The target is a heavy-metal-associated domain-containing protein from Mucilaginibacter, and the sequence used here may be just one domain of it.

Target sequence: MAASKTILFKTSMKCAGCVASVTPGLDALKEVRSWKADVSGAEKTLTVDAEETAIPIVVAVLEKVGFKAERIS

The binder is a nanobody, numbered sequentially along its chain rather than by an antibody convention.

Starting sequence: QVQLQESGGGLVQAGGSLRLSCAASGNIDDVIFTGWYRQAPGKERELVAGISISGEIGYADSVKGRFTISRDNAKNTVYLQMNSLKPEDTAVYYCAVLDLDVAAGGRLTAYWGQGTQVTVSS

Here is the predicted structure of the unmutated complex.
Amino acid sequence: MAASKTILFKTSMKCAGCVASVTPGLDALKEVRSWKADVSGAEKTLTVDAEETAIPIVVAVLEKVGFKAERIS
Amino acid sequence: QVQLQESGGGLVQAGGSLRLSCAASGNIDDVIFTGWYRQAPGKERELVAGISISGEIGYADSVKGRFTISRDNAKNTVYLQMNSLKPEDTAVYYCAVLDLDVAAGGRLTAYWGQGTQVTVSS
Repeated sequence: MAASKTILFKTSMKCAGCVASVTPGLDALKEVRSWKADVSGAEKTLTVDAEETAIPIVVAVLEKVGFKAERIS
Repeated sequence: QVQLQESGGGLVQAGGSLRLSCAASGNIDDVIFTGWYRQAPGKERELVAGISISGEIGYADSVKGRFTISRDNAKNTVYLQMNSLKPEDTAVYYCAVLDLDVAAGGRLTAYWGQGTQVTVSS
């Protein structure tokens, strides 16, 4: 596994149910070492510890389930 | 089920170029991502380039600027153009697709090609 980075996304996930719906897809990604969603604040975020190659996959998982994701870091 | 047919591998001198192709067939409706992985002897398989259904592209740092991924939707084919090849690029290259079934609770399935050998001589 190449060196991983902390990558931050702004997302349209607004609640715990939204996070639950993407959890199986994100947990299955071998390219993702860890992830954490924070929907408690004004800006809804997803933090991912992964290789740069994982960015398109993370975005695609959220989009397929019905959410938006935009890298902000 | 998704079937993948890889082609384009071979032996090339350092500094040379190869273009890999990955043609997909079968039920591709839930495919969200196509990637090129490689595995060198004694090393773990690594994702080197990928493209999502929406067109997001990512490259491993080791290949940025030398490899280019592209997609031809009419042919359901993803290409990897490999330029400025180095002996360190020697590996079996695998095409893979990721299928996400939302109706099955977000089940993610990977389908793999058989692999194509790329050998770069010094």

The site is mostly helical. One stretch of the target presents Pro24, Gly25 and Ala28, with Leu29 and Glu31 in a neighboring loop. Another runs from Thr53 to Val65 and combines nonpolar residues with charged Glu63 and Lys64. All structures and binding outcomes here are computed predictions, not measurements. Each step makes substitutions in the baseline, the best design so far, and is judged against it.

We begin with Ser54→Lys in CDR2 and Gly106→Arg in CDR3. Ser54 hydrogen-bonds to the target's Glu63, while Gly106 just grazes its Pro24 and Gly25. In this binder, the pair sharply reduces predicted binding. Arg106 contacts the target's Ser21 and hydrogen-bonds to its backbone, but Lys54 hardly meets Glu63. Opposite charges evidently do not guarantee a salt bridge, though either substitution could be responsible for the loss.

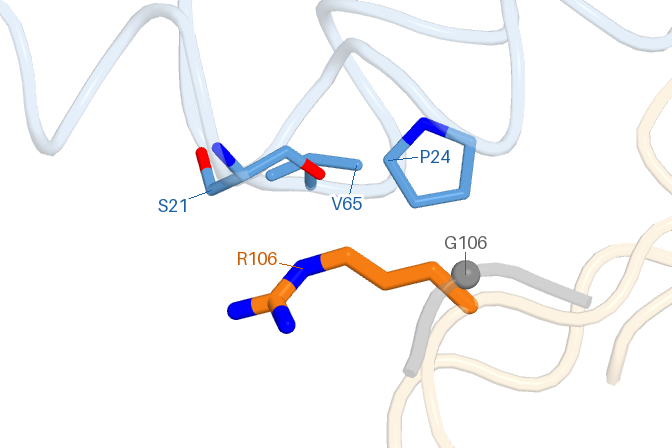
Gly106→Arg near the target's Ser21, Pro24 and Val65, with the old residue in gray, the new in orange and the target's residues in blue. Each close-up shows one of several predicted models, with close polar atoms joined by dashes; the discussion ignores those that don't recur across predictions.

Next is Gly58→Ala, at a CDR2 position that lightly brushes the target's Thr53 and Pro56. Relative to the baseline, the modelled association is about the same. The added methyl rests against both residues, and the binder's Gly106 gains a backbone hydrogen bond to the target's Gly25. However, the binder's Phe33 and Ser52 lose their packing against Pro56, and its Ser54 loses the bond to Glu63. These changes may cancel, and glycine stays.

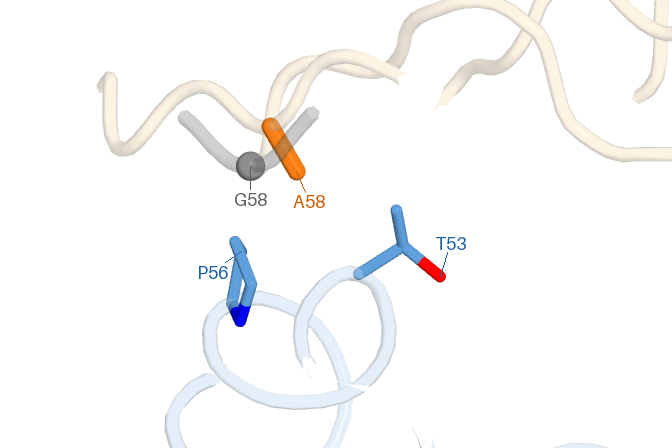
Gly58→Ala beside the target's Thr53 and Pro56.

Phe33→Leu replaces a CDR1 ring that lies against the target's Pro56 and Ile57. The result is predicted to be a looser binder than the baseline. Leucine reaches the same partners, but the binder's Asp30, Ile32 and Leu108 each lose some packing, and new framework salt bridges do not compensate. The smaller side chain may seat the binder differently.

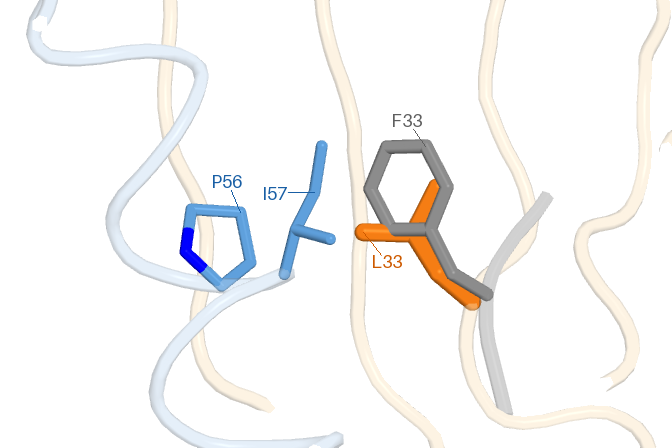
Phe33→Leu with the target's Pro56 and Ile57.

Phe33→Tyr keeps the ring that meets the target's Pro56 and Ile57 and adds a hydroxyl. This likely disfavors complex formation, and strongly. The variant cannot be placed reliably on the target, so its contacts are unknown. A hydroxyl needs both room and a hydrogen-bond partner, and this nonpolar patch may offer neither.

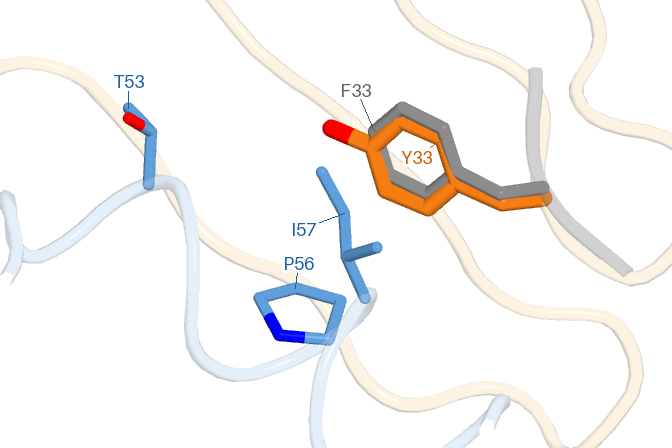
Phe33→Tyr with the target's Thr53, Pro56 and Ile57.

The following step combines Ile32→Trp in CDR1 with Glu56→Met in CDR2. Ile32 nestles against the target's Ala60, Val61 and Lys64, and Glu56 against its Pro56 and Val59. Together the substitutions lower predicted binding. Met56 keeps those partners and adds Ile55, but Trp32 leaves Ala60 and Val61 to lie along Glu63 and Lys64. The hydrogen bond from the binder's Tyr37 to the target's Glu31 also disappears. Tryptophan may be too bulky here, although its effect is not isolated.

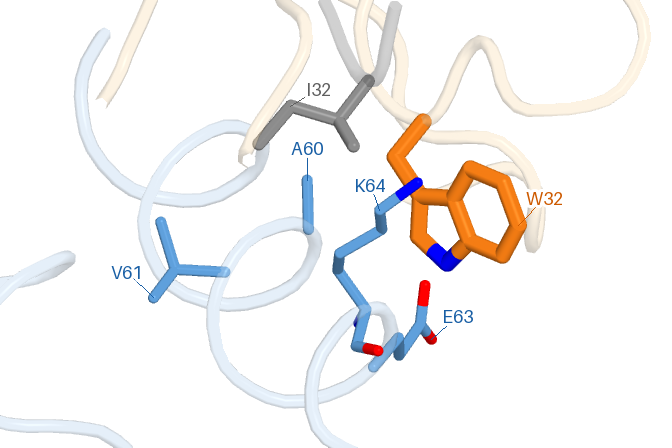
Ile32→Trp among the target's Ala60, Val61, Glu63 and Lys64.

Gly50→Tyr puts a ring at a CDR2 position that only skims the target's Pro56. Relative to the baseline, the predicted association is much weaker, and no trustworthy arrangement of the complex emerges. A glycine with little contact can look like spare room, but its lack of a side chain may be what lets the target approach.

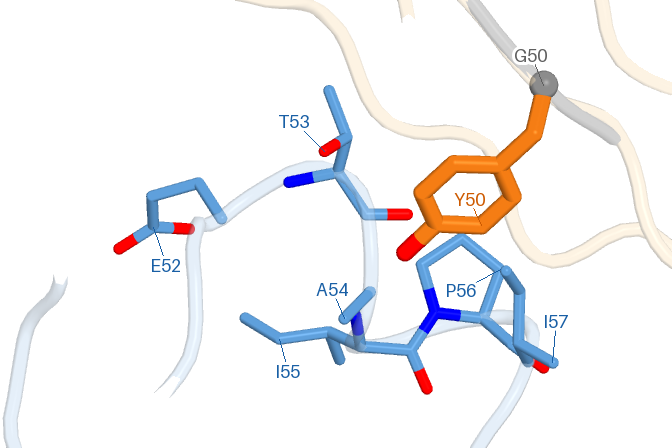
Gly50→Tyr, overlaid on the earlier design's pose, with the target's Glu52 through Ile57.

Asp30→Met changes a CDR1 residue that leans on the target's Lys64 and forms a salt bridge with it. The resulting design is expected to bind more loosely than the baseline. Methionine makes only slight contact with that lysine and cannot pair with its charge, so the lost salt bridge is the probable cause.

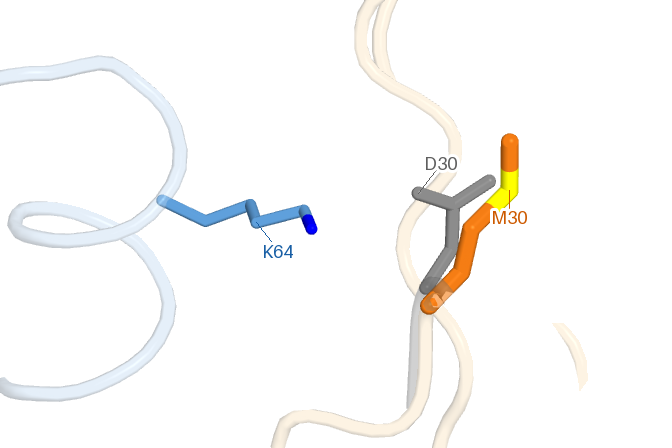
Asp30→Met beside the target's Lys64.

Gly58→Phe returns to the glycine at the edge of the target's Thr53 and Pro56. It likely disfavors complex formation by a wide margin, and the binder's position becomes uncertain. The space that accepts alanine's methyl is probably too small for a benzyl group.

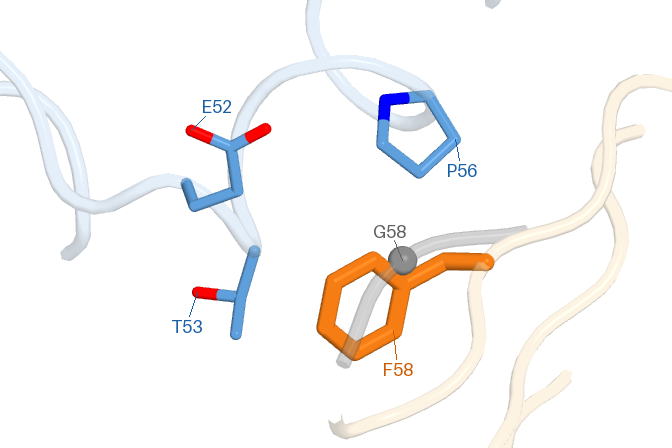
Gly58→Phe with the target's Glu52, Thr53 and Pro56.

Leu100→Gln alters a CDR3 residue that sits against the target's Val61 and Lys64. In this binder, it greatly reduces predicted binding, leaving no dependable model of the complex. Glutamine is close to leucine in size, but its amide is a poor match for a valine and the hydrocarbon stem of a lysine, which may explain the loss.

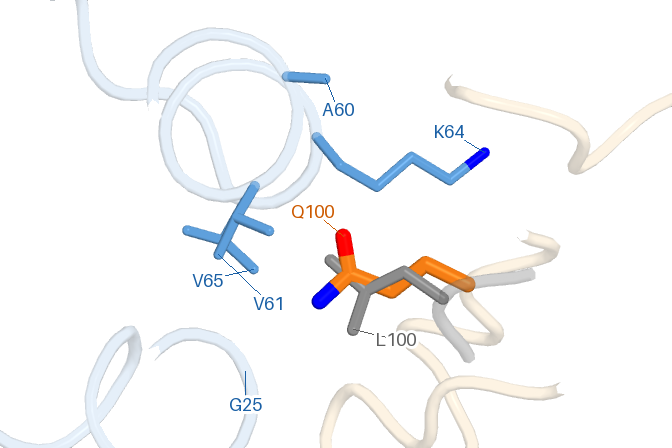
Leu100→Gln among the target's Gly25, Val61, Lys64 and Val65.

Ser52→Ile in CDR2 comes paired with Val102→Arg in CDR3. Ser52 touches the target's Pro56, and Val102 its Lys64. The computed association is far weaker than the baseline's, and the binding mode is unresolved. Isoleucine may crowd Pro56, or arginine may be repelled by Lys64, and this step cannot separate the two.

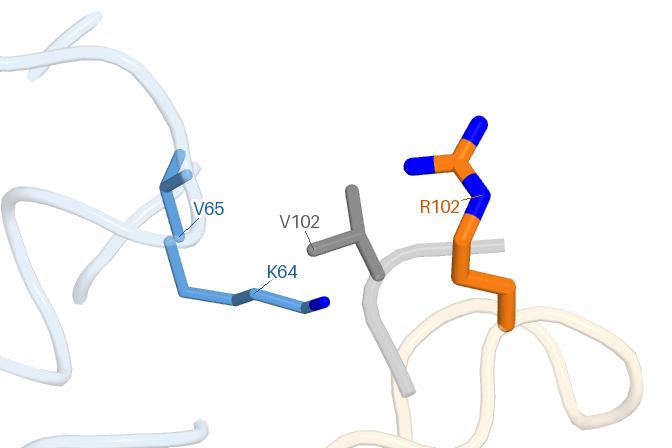
Val102→Arg, overlaid on the earlier design's pose, near the target's Lys64 and Val65.

Gly50→Phe revisits the glycine bordering the target's Pro56. This variant is predicted to be a much looser binder, with no convincing placement on the target. Because phenylalanine fares like tyrosine, the ring's bulk is a likelier obstacle than the hydroxyl.

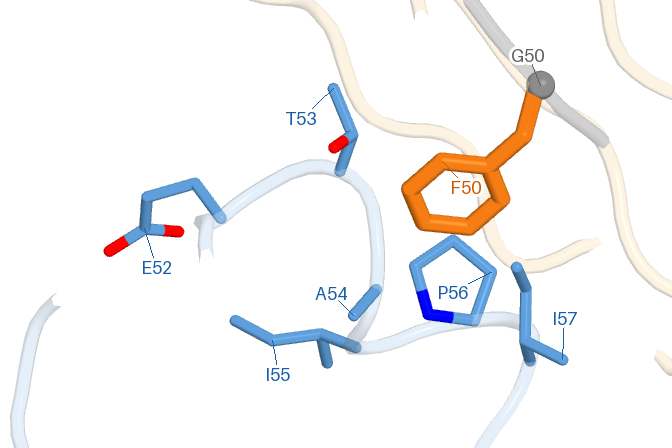
Gly50→Phe, overlaid on the earlier design's pose, with the target's Glu52 through Ile57.

Leu98→Asn replaces a CDR3 side chain in contact with the target's Ile57. It likely favors complex formation, and the variant becomes the baseline. Asn98 itself only grazes the target's Leu29, and the binder's Ser54 loses its hydrogen bond to Glu63. The gains lie elsewhere: the binder's Gly106 forms a backbone hydrogen bond with the target's Gly25, Leu108 closes on that same glycine, and Tyr37 adds packing against Glu31. A smaller residue at 98 may let CDR3 settle closer to the helix.

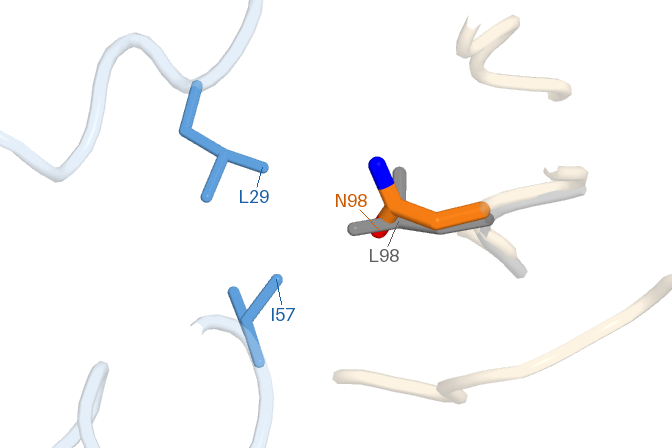
Leu98→Asn with the target's Leu29 and Ile57.

With Asn98 in place, the next step makes Ser54→Thr and Leu100→Tyr. Ser54 now scarcely reaches the target's Glu63, while Leu100 still rests on its Val61 and Lys64. The pair reduces predicted binding. Thr54 hydrogen-bonds to Glu63, and Tyr100 keeps leucine's partners, adds Val65 and Gly25, and bonds to the Gly25 backbone. Yet the binder's Gly106 and Leu108 lose their hold on Gly25. Tyrosine may be displacing the rest of its own loop, though threonine's share is unknown.

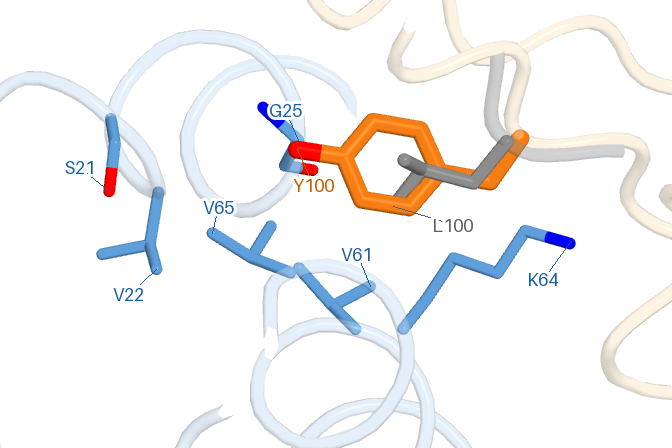
Leu100→Tyr among the target's Gly25, Val61, Lys64 and Val65.

Ile32→Ser is then tried with Ser52→Leu. Ile32 covers the target's Ala60, Val61 and Lys64, whereas Ser52 now has only marginal contact with its Pro56 and Ala60. Relative to the baseline, the modelled association is greatly weakened, and the complex has no reliable structure. Serine probably gives up hydrophobic contact and leucine may overfill a narrow space, and either could account for the result.

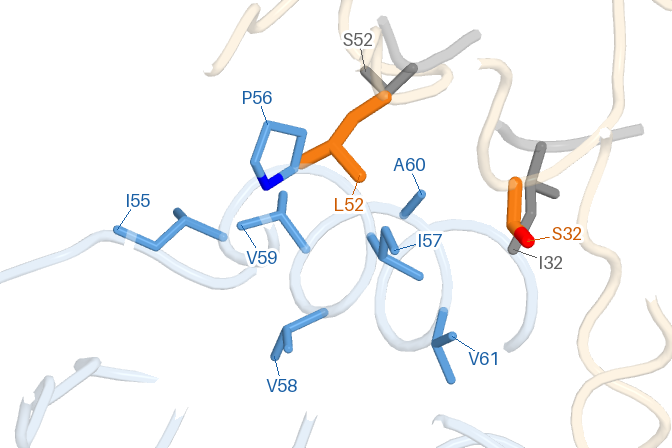
Ile32→Ser and Ser52→Leu, overlaid on the earlier design's pose, with the target's Ile55 through Val61.

Gly58→Asn places a modest polar side chain at the glycine beside the target's Thr53 and Pro56. The result is expected to be a far looser binder than the baseline, and it cannot be positioned with confidence. Taken with alanine and phenylalanine, this suggests room for a methyl and little more.

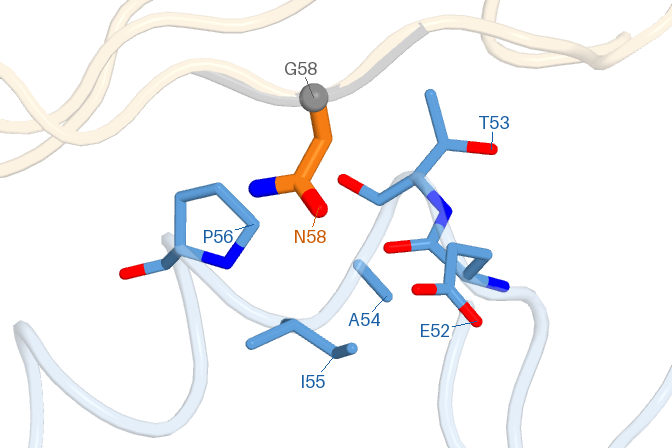
Gly58→Asn, overlaid on the earlier design's pose, with the target's Glu52 through Pro56.

Tyr59→Ile changes a CDR2 residue in glancing contact with the target's Thr53. It likely favors complex formation, and it is carried forward alongside Asn98. Isoleucine is just as peripheral as tyrosine, but the binder's framework Leu47 now reaches the target's Ala54. The benefit may be an indirect adjustment of fit, which the contacts do not fully explain.

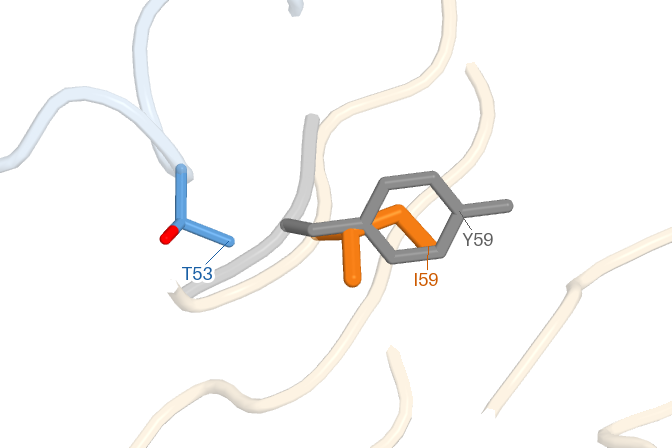
Tyr59→Ile near the target's Thr53.

Glu56→Arg is combined with Val102→Leu. In the current baseline, Glu56 lies against the target's Pro56 and close to the like charge of its Glu63, while Val102 touches its Lys64. In this binder, the pair boosts predicted binding, and both are kept. Arg56 stretches over Pro56 and Val59 and forms a salt bridge with Glu63, to which the binder's Ser54 again hydrogen-bonds. Leu102 extends from Lys64 to Val65. Turning repulsion into attraction and widening a nonpolar contact could both help, so neither gets sole credit.

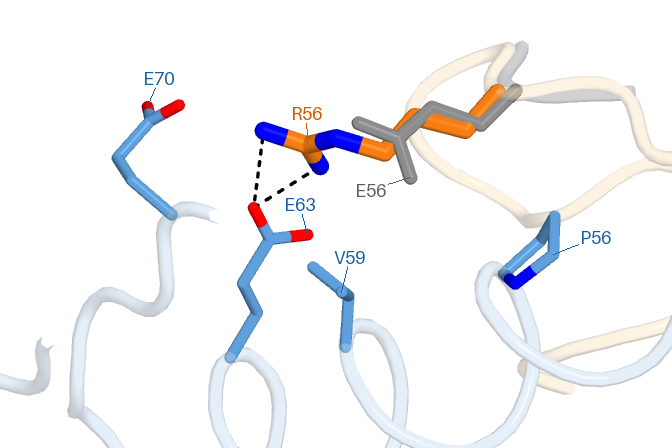
Glu56→Arg with the target's Pro56, Val59, Glu63 and Glu70.

The best design overall therefore carries Glu56→Arg, Tyr59→Ile, Leu98→Asn and Val102→Leu. It is predicted to bind far better than the starting nanobody, and its interface is modelled with confidence.

Final sequence: QVQLQESGGGLVQAGGSLRLSCAASGNIDDVIFTGWYRQAPGKERELVAGISISGRIGIADSVKGRFTISRDNAKNTVYLQMNSLKPEDTAVYYCAVNDLDLAAGGRLTAYWGQGTQVTVSS

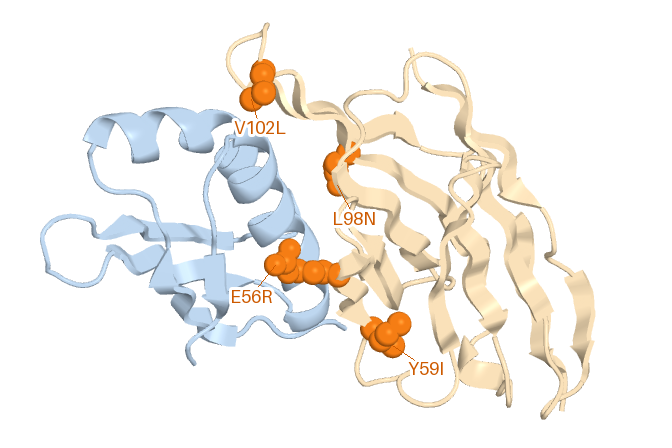
The final complex, with the target in pale blue, the binder in pale orange and the side chains that differ from the start as orange spheres.

The predictions favor a binder that covers the target's nonpolar helical face with medium-sized hydrophobic side chains. Phenylalanine at 33 suits the target's Pro56 and Ile57 better than leucine or tyrosine, while the binder's Ile32, Leu100 and Leu102 together cover Ala60, Val61, Val65 and the stem of Lys64. Around that core, the favored design matches the target's charges, with Asp30 opposite Lys64, and Arg56, supported by Ser54, opposite Glu63. Asparagine at 98 appears to let the binder's Gly106 and Leu108 close on the target's Gly25, and isoleucine at 59 accompanies a fuller contact between framework Leu47 and the target's Thr53 and Ala54. The binder's Tyr37 holds the edge at Glu31.

The predictions disfavor rings at binder position 50, side chains larger than alanine at 58, a polar amide at 100 and loss of the acid at 30. Enlarging Ser52, replacing Ile32 and placing arginine at 102 also look risky, although these are seen only in paired substitutions. Where the binder meets the target's Thr53 and Pro56, staying small at 50 and 58 appears to matter more than adding contact.